User: What is the target, and where is its site?

Target: MAKYRVAFSDRAKKEMLSLSEETFNRIAEGCKRLEENPIPDGKHIKKLKGYESLFRLRVGDYRIVFHWKGSEVNIATILTRQDFGKKY

Starting nanobody: QVQLQESGGGSVQAGGSLRLSCVASGSLSSLLLVDWYRQAPGKQRELVAGIFIVGLEAYGDFVKGRFTISRDNAKNTVYLQMDSLKPEDTAVYYCAAIDLRTSGVEPDYWGHGTQVTVSS

The predicted pose of the binder on its target:
């Protein structure tokens, strides 16, 4: 059923572990949906301008930054909305 | 409380493969995350791979698709399939786990380690 392989960087793994249980579960669910479809929809998933093959998934107040190449989706980092705005 | 036992290490020529196993004394469903770490002499311990209780996987940057983590809940075992091995992969490999009920990023449990040696 999964069409895309989603994997976390070491950094993103550590960021997941620092989250509350509730936030962890919501973000994990969002990342599992990327296994089915990482295509930008203009709302939850957007391609980041000025970057090559970089996207973000929105889950509540969090932004999950990922690289997407072929069938591989690599979660680079998990940021709050504020931190995301400062960097991208 | 939970004990982790690694096996499957050994010596192999560059380009070869090894499969490491980590058997947990309790159910894997009690563990939020099971990781493989490695440490070579004179180097810091580094993440090789991890698998969360929900099935999501993590990998260290150096892996570059060469290794695959998986688990078999019925056998309480987490596997690390290591392909295209390089001499730089020579290290002691440790299984480690975070208890589902704890908070923090540090493993609660560690195995004793298994040696992997890759000859050129």
């Amino acid at each position: 059923m999964a069409k895309y392989r989603v994997a976390f960087s070491d950094r993103a793994k550590k960021e997941m572990l620092s989250l509350s249980e509730e936030t962890f579960n919501r973000i994990a669910e969002g990342c599992k949906r990327l296994e089915e479809n990482p295509i930008p929809d203009g709302k939850h998933i957007k391609k980041l301008k000025g970057y090559e093959s970089l996207f973000r998934l929105r889950v509540g107040d969090y932004r999950i930054v990922f690289h997407w190449k072929g069938s591989e989706v690599n979660i680079a980092t998990i940021l709050t909305r504020q931190d995301f705005g400062k960097k991208y | 409380q939970v004990q982790l036992q690694e096996s499957g290490g050994g010596s192999v020529q560059a380009g070869g493969s090894l499969r490491l196993s980590c058997v947990a004394s309790g159910s894997l469903s009690s563990l939020l995350l099971v990781d493989w770490y490695r440490q070579a002499p004179g180097k810091q311990r580094e993440l090789v791979a991890g698998i969360f209780i929900v099935g999501l996987e993590a990998y260290g940057d150096f892996v570059k698709g060469r290794f695959t983590i998986s688990r078999d809940n019925a056998k309480n075992t987490v596997y690390l399939q290591m392909d295209s091995l390089k001499p730089e992969d020579t290290a002691v490999y440790y299984c480690a786990a975070i208890d589902l009920r704890t908070s923090g990023v540090e493993p609660d449990y560690w195995g004793h380690g298994t040696q992997v040696t890759v000859s050129s």

Expert: It is a bacterial plasmid stabilization protein. The site spans a strand and helices, where hydrophobic Phe8, Leu17 and Phe24 lie among charged residues such as Lys13. Numbering runs sequentially along each chain, without an antibody scheme. All structures and outcomes here are computed, not measured.

User: What happens with p.Leu33Arg and p.Asp35Tyr in the nanobody?

Expert: In CDR1, Leu33 rests against target Lys13 and Leu17, and Asp35 forms a salt bridge with that lysine. The mutant ranks far worse than the start, with no reliable pose. Losing an acid while adding positive charge probably disfavors the lysine.

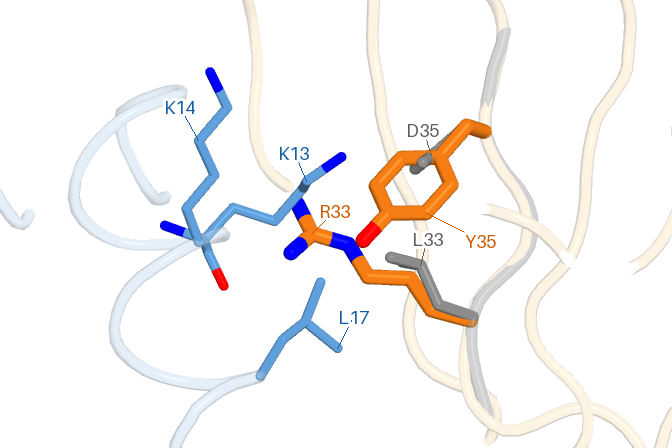
p.Leu33Arg and p.Asp35Tyr are overlaid on the earlier pose, with old side chains gray, new ones orange and target Lys13, Lys14 and Leu17 blue. Dashes in these pictures mark polar contacts in a single prediction; the text counts only contacts that most of the models share.

User: And p.Ile53Asp with p.Val54Asn?

Expert: In CDR2, Ile53 has no steady contact, while Val54 makes a backbone hydrogen bond to target Lys32. Predicted binding is far weaker. No dependable pose emerges, so the cause is unclear.

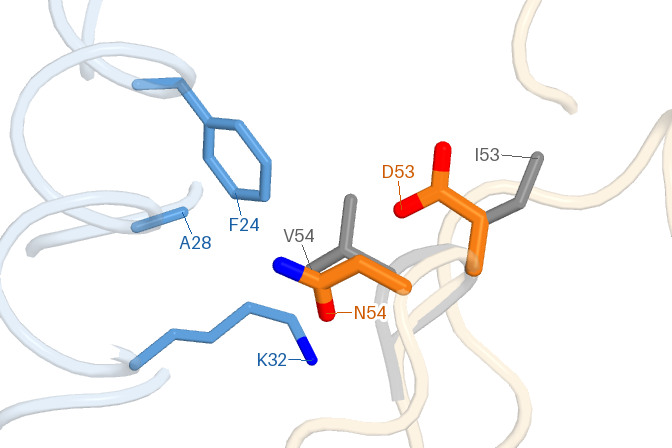
p.Ile53Asp and p.Val54Asn are overlaid on the earlier pose near target Phe24, Ala28 and Lys32.

User: What about p.Leu33Asp with p.Val54Thr?

Expert: These replace the leucine touching target Lys13 and Leu17 and the valine bonded to target Lys32. Predicted affinity rises, making this the current lead. Asp33 adds a second salt bridge to target Lys13, and Thr54 keeps the backbone bond. Binder Phe52 gains target Phe8 and Met16, and binder Val105 gains target Ser18, though framework Tyr37 loses its hydrogen bond to the lysine. Charge pairing plausibly helps, but neither swap is isolated.

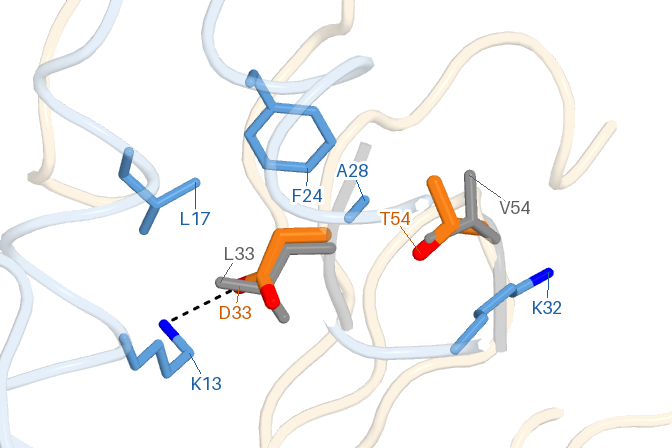
p.Leu33Asp and p.Val54Thr appear with target Lys13, Leu17 and Lys32.

User: On that lead, what do p.Leu32Ile and p.Ile98Tyr do?

Expert: Leu32 in CDR1 touches target Leu17 and Phe24, and Ile98 in CDR3 meets the same leucine. The predicted effect is strongly negative. The model finds no convincing pose, perhaps because altered branching or added bulk spoils the hydrophobic fit.

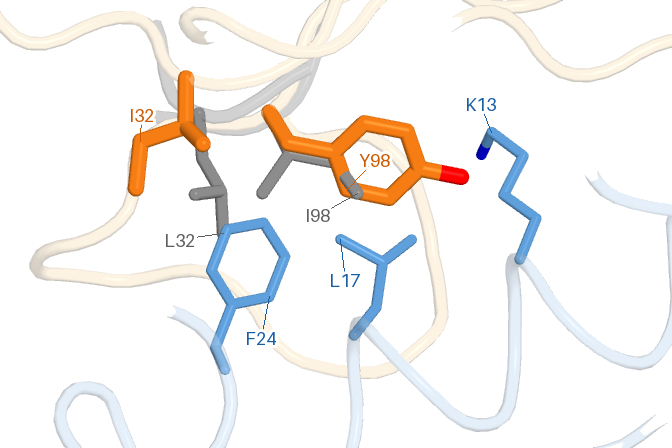
p.Leu32Ile and p.Ile98Tyr are overlaid on the earlier pose near target Leu17 and Phe24.

User: How does p.Leu56Phe fare?

Expert: Leu56 in CDR2 nestles against target Phe8, Ala28 and Lys32. This mutant ranks far worse. The ring keeps the first two contacts but trades Lys32 for target Cys31, suggesting that leucine's shape suits this spot better.

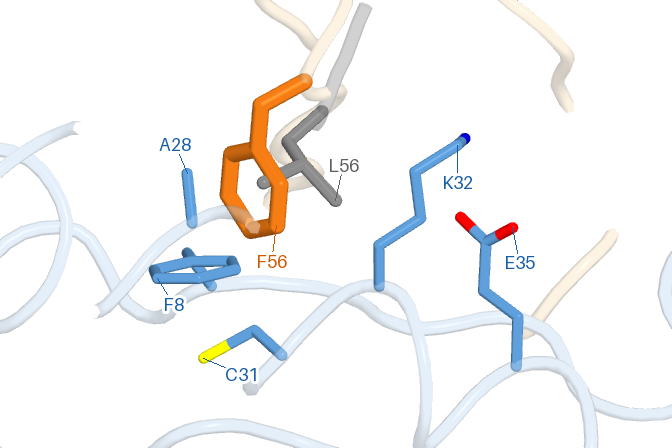
p.Leu56Phe is shown among target Phe8, Ala28, Cys31 and Lys32.

User: And p.Phe52Trp with p.Tyr59Phe?

Expert: In CDR2, Phe52 contacts target Phe8, Lys13, Met16, Leu17 and Phe24, while Tyr59 touches target Ala7 and pairs backbones with target Phe8. Predicted binding is weaker. Those contacts persist and Phe59 also touches target Arg5, so the contacts do not explain the drop.

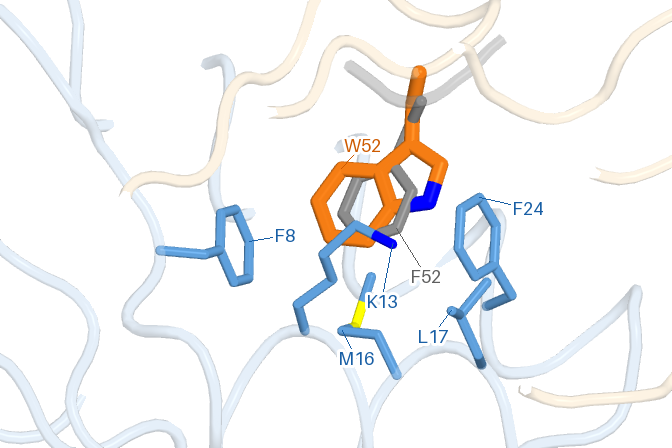
p.Phe52Trp appears with target Phe8, Met16, Leu17 and Phe24.

User: What does p.Phe52Asp do?

Expert: It removes the ring from that largely hydrophobic patch. Predicted affinity falls sharply. There is no reliable pose, probably because burying a charge there is costly.

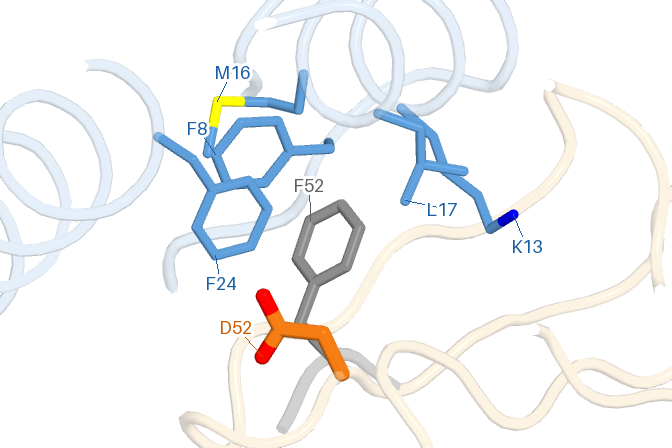
p.Phe52Asp is overlaid on the earlier pose near target Phe8, Leu17 and Phe24.

User: What about p.Asp35Ala with p.Glu57Val?

Expert: Asp35 pairs with target Lys13, and Glu57 in CDR2 shares a backbone hydrogen bond with target Phe8. By the model, the mutant is far less likely to bind. Its placement is uncertain, and the missing acid at 35 is a plausible cause, though Val57 may contribute.

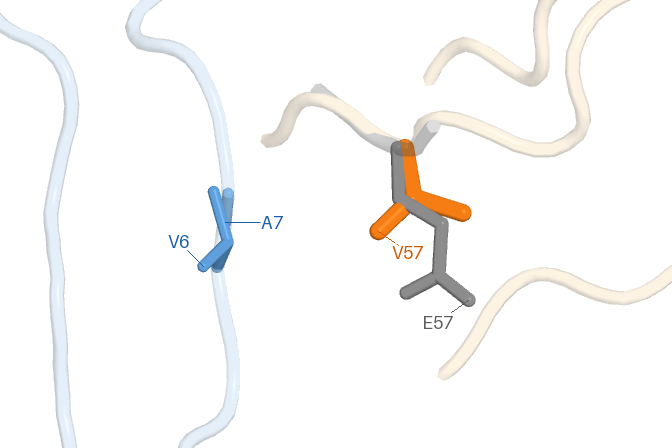
p.Glu57Val is overlaid on the earlier pose beside target Val6 and Ala7.

User: And p.Asp35Ser with p.Phe52Tyr?

Expert: These alter an acid bridging to target Lys13 and the ring on the hydrophobic patch. The pair ranks far worse, without a trustworthy pose. Either the lost charge or a buried hydroxyl could be responsible.

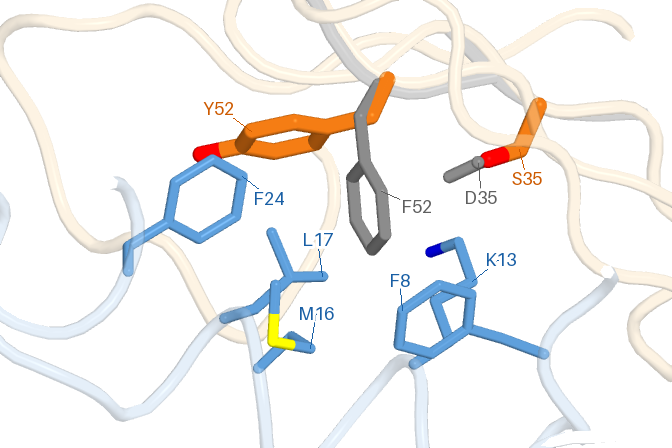
p.Asp35Ser and p.Phe52Tyr are overlaid on the earlier pose near target Phe8, Lys13 and Phe24.

User: How does p.Ser103Arg fare?

Expert: Ser103 in CDR3 makes no lasting target contact. The predicted effect is positive, and this becomes the current lead, retaining Asp33 and Thr54. Arg103 lies against target Glu21. Its reach and opposite charge probably help, although no salt bridge is predicted.

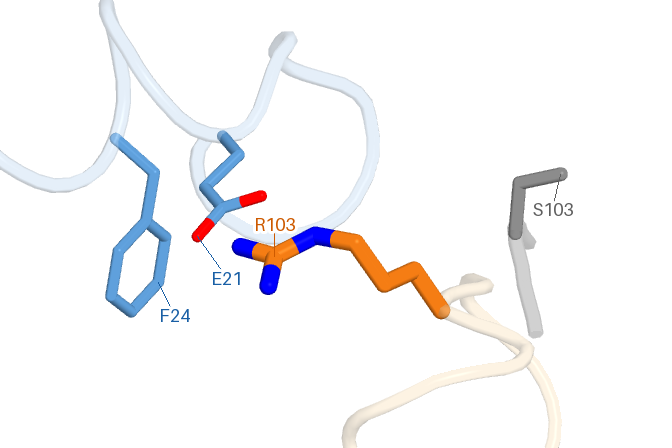
p.Ser103Arg is shown with target Glu21 and Phe24.

User: What happens with p.Asp35Glu and p.Tyr59Trp?

Expert: Asp35 bridges to target Lys13. In this lead, Tyr59 hydrogen-bonds to target Arg5 besides meeting Ala7 and Phe8. Predicted binding is much weaker. Glu35 keeps its bridge, but Trp59 retains only the backbone bond. Binder Asp33 loses its bridge, and binder Thr54 its contact with target Ala28. Either larger side chain may disturb its neighbors.

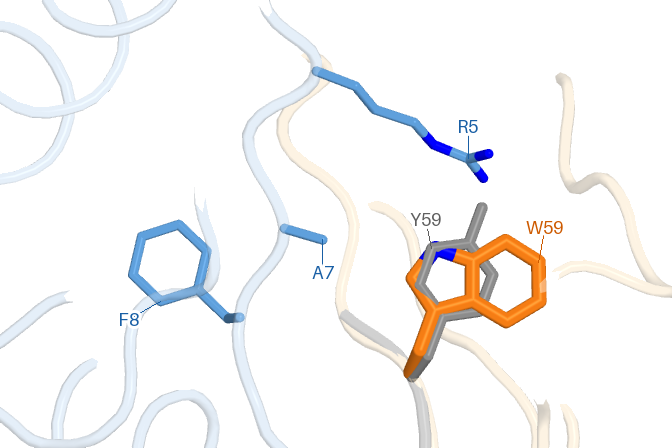
p.Tyr59Trp appears beside target Arg5, Ala7 and Phe8.

User: And p.Ile98Thr?

Expert: Ile98 leans on target Leu17. The mutant ranks about the same, so the current lead stays. Thr98 has no steady contact, suggesting that this packing contributes little.

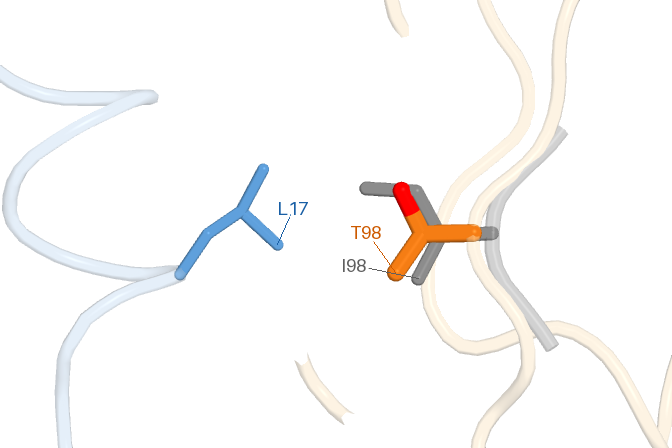
p.Ile98Thr is shown with target Leu17.

User: What about p.Tyr59Phe alone?

Expert: Tyr59 meets target Arg5, Ala7 and Phe8. Predicted affinity is essentially unchanged, and the swap is not kept. Only the hydrogen bond to the arginine disappears, so the hydroxyl seems dispensable. This points toward Trp52 as the liability in the earlier pair, although the lead differs.

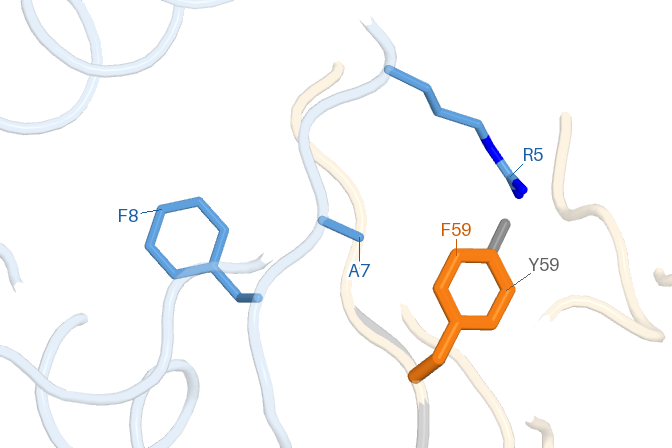
p.Tyr59Phe appears alongside target Arg5, Ala7 and Phe8.

User: What does p.Phe52Glu do?

Expert: Phe52 spans the patch around target Phe8, Leu17 and Phe24. The predicted effect is strongly negative, and no dependable pose results. Extra length apparently does not make an acid acceptable here.

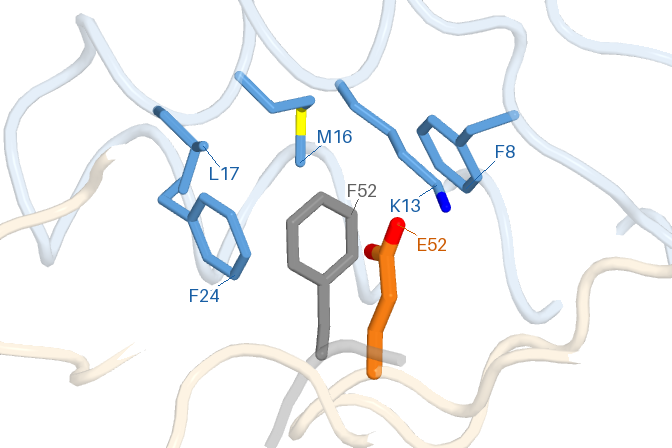
p.Phe52Glu is shown with target Phe8, Leu17 and Phe24.

User: And p.Phe52Arg?

Expert: The same ring on the same patch gives way to a positive charge. Predicted affinity falls steeply, again without a settled pose. Since both charges fare poorly, the position probably needs a nonpolar side chain.

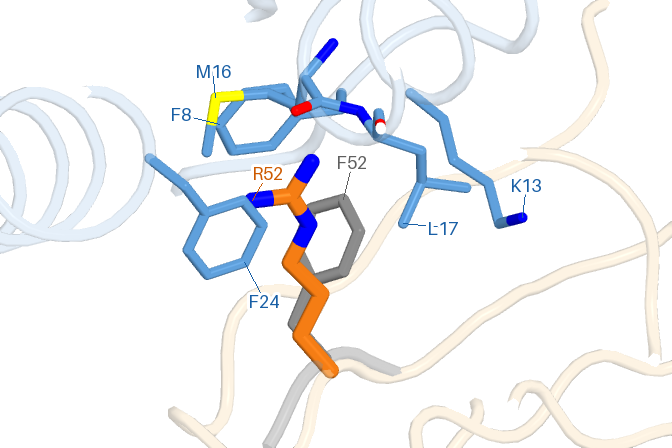
p.Phe52Arg is overlaid on the earlier pose near target Lys13, Leu17 and Phe24.

User: How about p.Phe52Leu?

Expert: The original ring reaches target Phe8, Lys13, Met16, Leu17 and Phe24. The mutant ranks about level with the current lead, which stays. Leu52 touches only the last two, while binder Thr54 gains contact with target Phe24. Hydrophobic character seems to matter more than aromaticity.

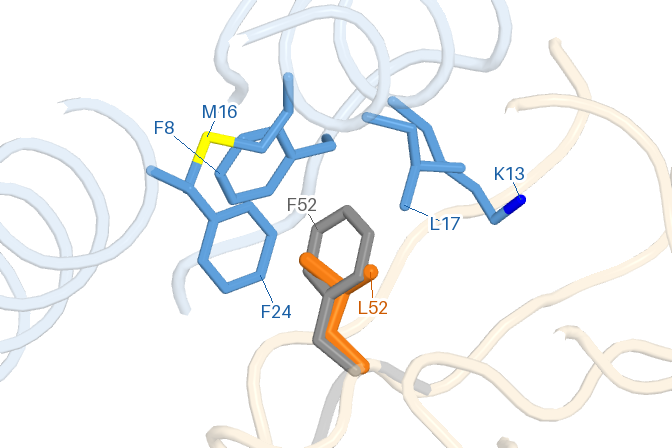
p.Phe52Leu appears among target Phe8, Met16, Leu17 and Phe24.

User: What happens with p.Gly104Met?

Expert: Gly104 in CDR3 only grazes target Leu17. The model makes this mutant far less likely to bind. Methionine also just brushes that leucine, so contacts offer no explanation. The loop may need glycine's backbone freedom.

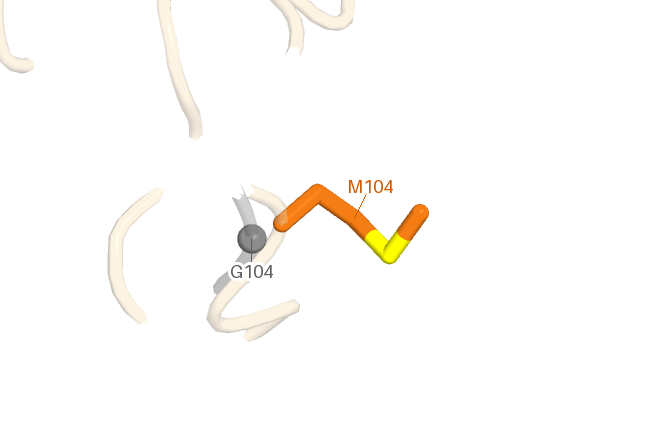
p.Gly104Met is shown with no target residue close enough to draw.

User: And p.Tyr59Asp?

Expert: Tyr59 rests on target Ala7 and hydrogen-bonds to target Arg5 and Phe8. Predicted binding is far weaker. Asp59 keeps the backbone bond and forms a salt bridge with the arginine, but loses the alanine contact. The pose shifts, and binder Thr54 leaves target Ala28. A new charge pair apparently cannot replace a well-fitting ring.

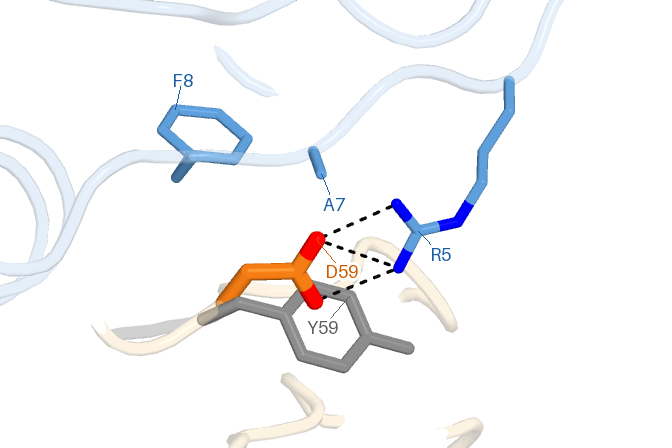
p.Tyr59Asp is shown beside target Arg5, Ala7 and Phe8.

User: Which design ranks best overall?

Expert: The one carrying p.Leu33Asp, p.Val54Thr and p.Ser103Arg. It ranks far better than the start, and its predicted interface is confident.

Final nanobody: QVQLQESGGGSVQAGGSLRLSCVASGSLSSLLDVDWYRQAPGKQRELVAGIFITGLEAYGDFVKGRFTISRDNAKNTVYLQMDSLKPEDTAVYYCAAIDLRTRGVEPDYWGHGTQVTVSS

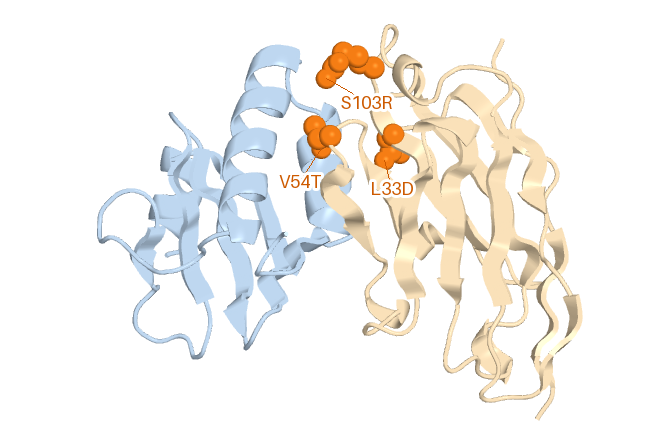
The whole complex shows the target in pale blue and the binder in pale orange, with changed side chains as orange spheres.

User: What does this target want from a binder?

Expert: The predictions favor short acids at binder positions 33 and 35, both pairing with target Lys13, though each is only ever changed alongside another residue. They favor phenylalanine or leucine at 52 and leucine at 56 against the target's hydrophobic surface, with binder Leu32 alongside. Binder residues 57 and 59 hold the backbone of target Phe8, with tyrosine or phenylalanine preferred at 59, and arginine at 103 extends the interface to target Glu21.

In the binder, they disfavor charge at 52, phenylalanine at 56, aspartate at 59 and methionine in place of Gly104. Every pair that replaces Asp35 also ranks far worse, so the predictions favor leaving it alone.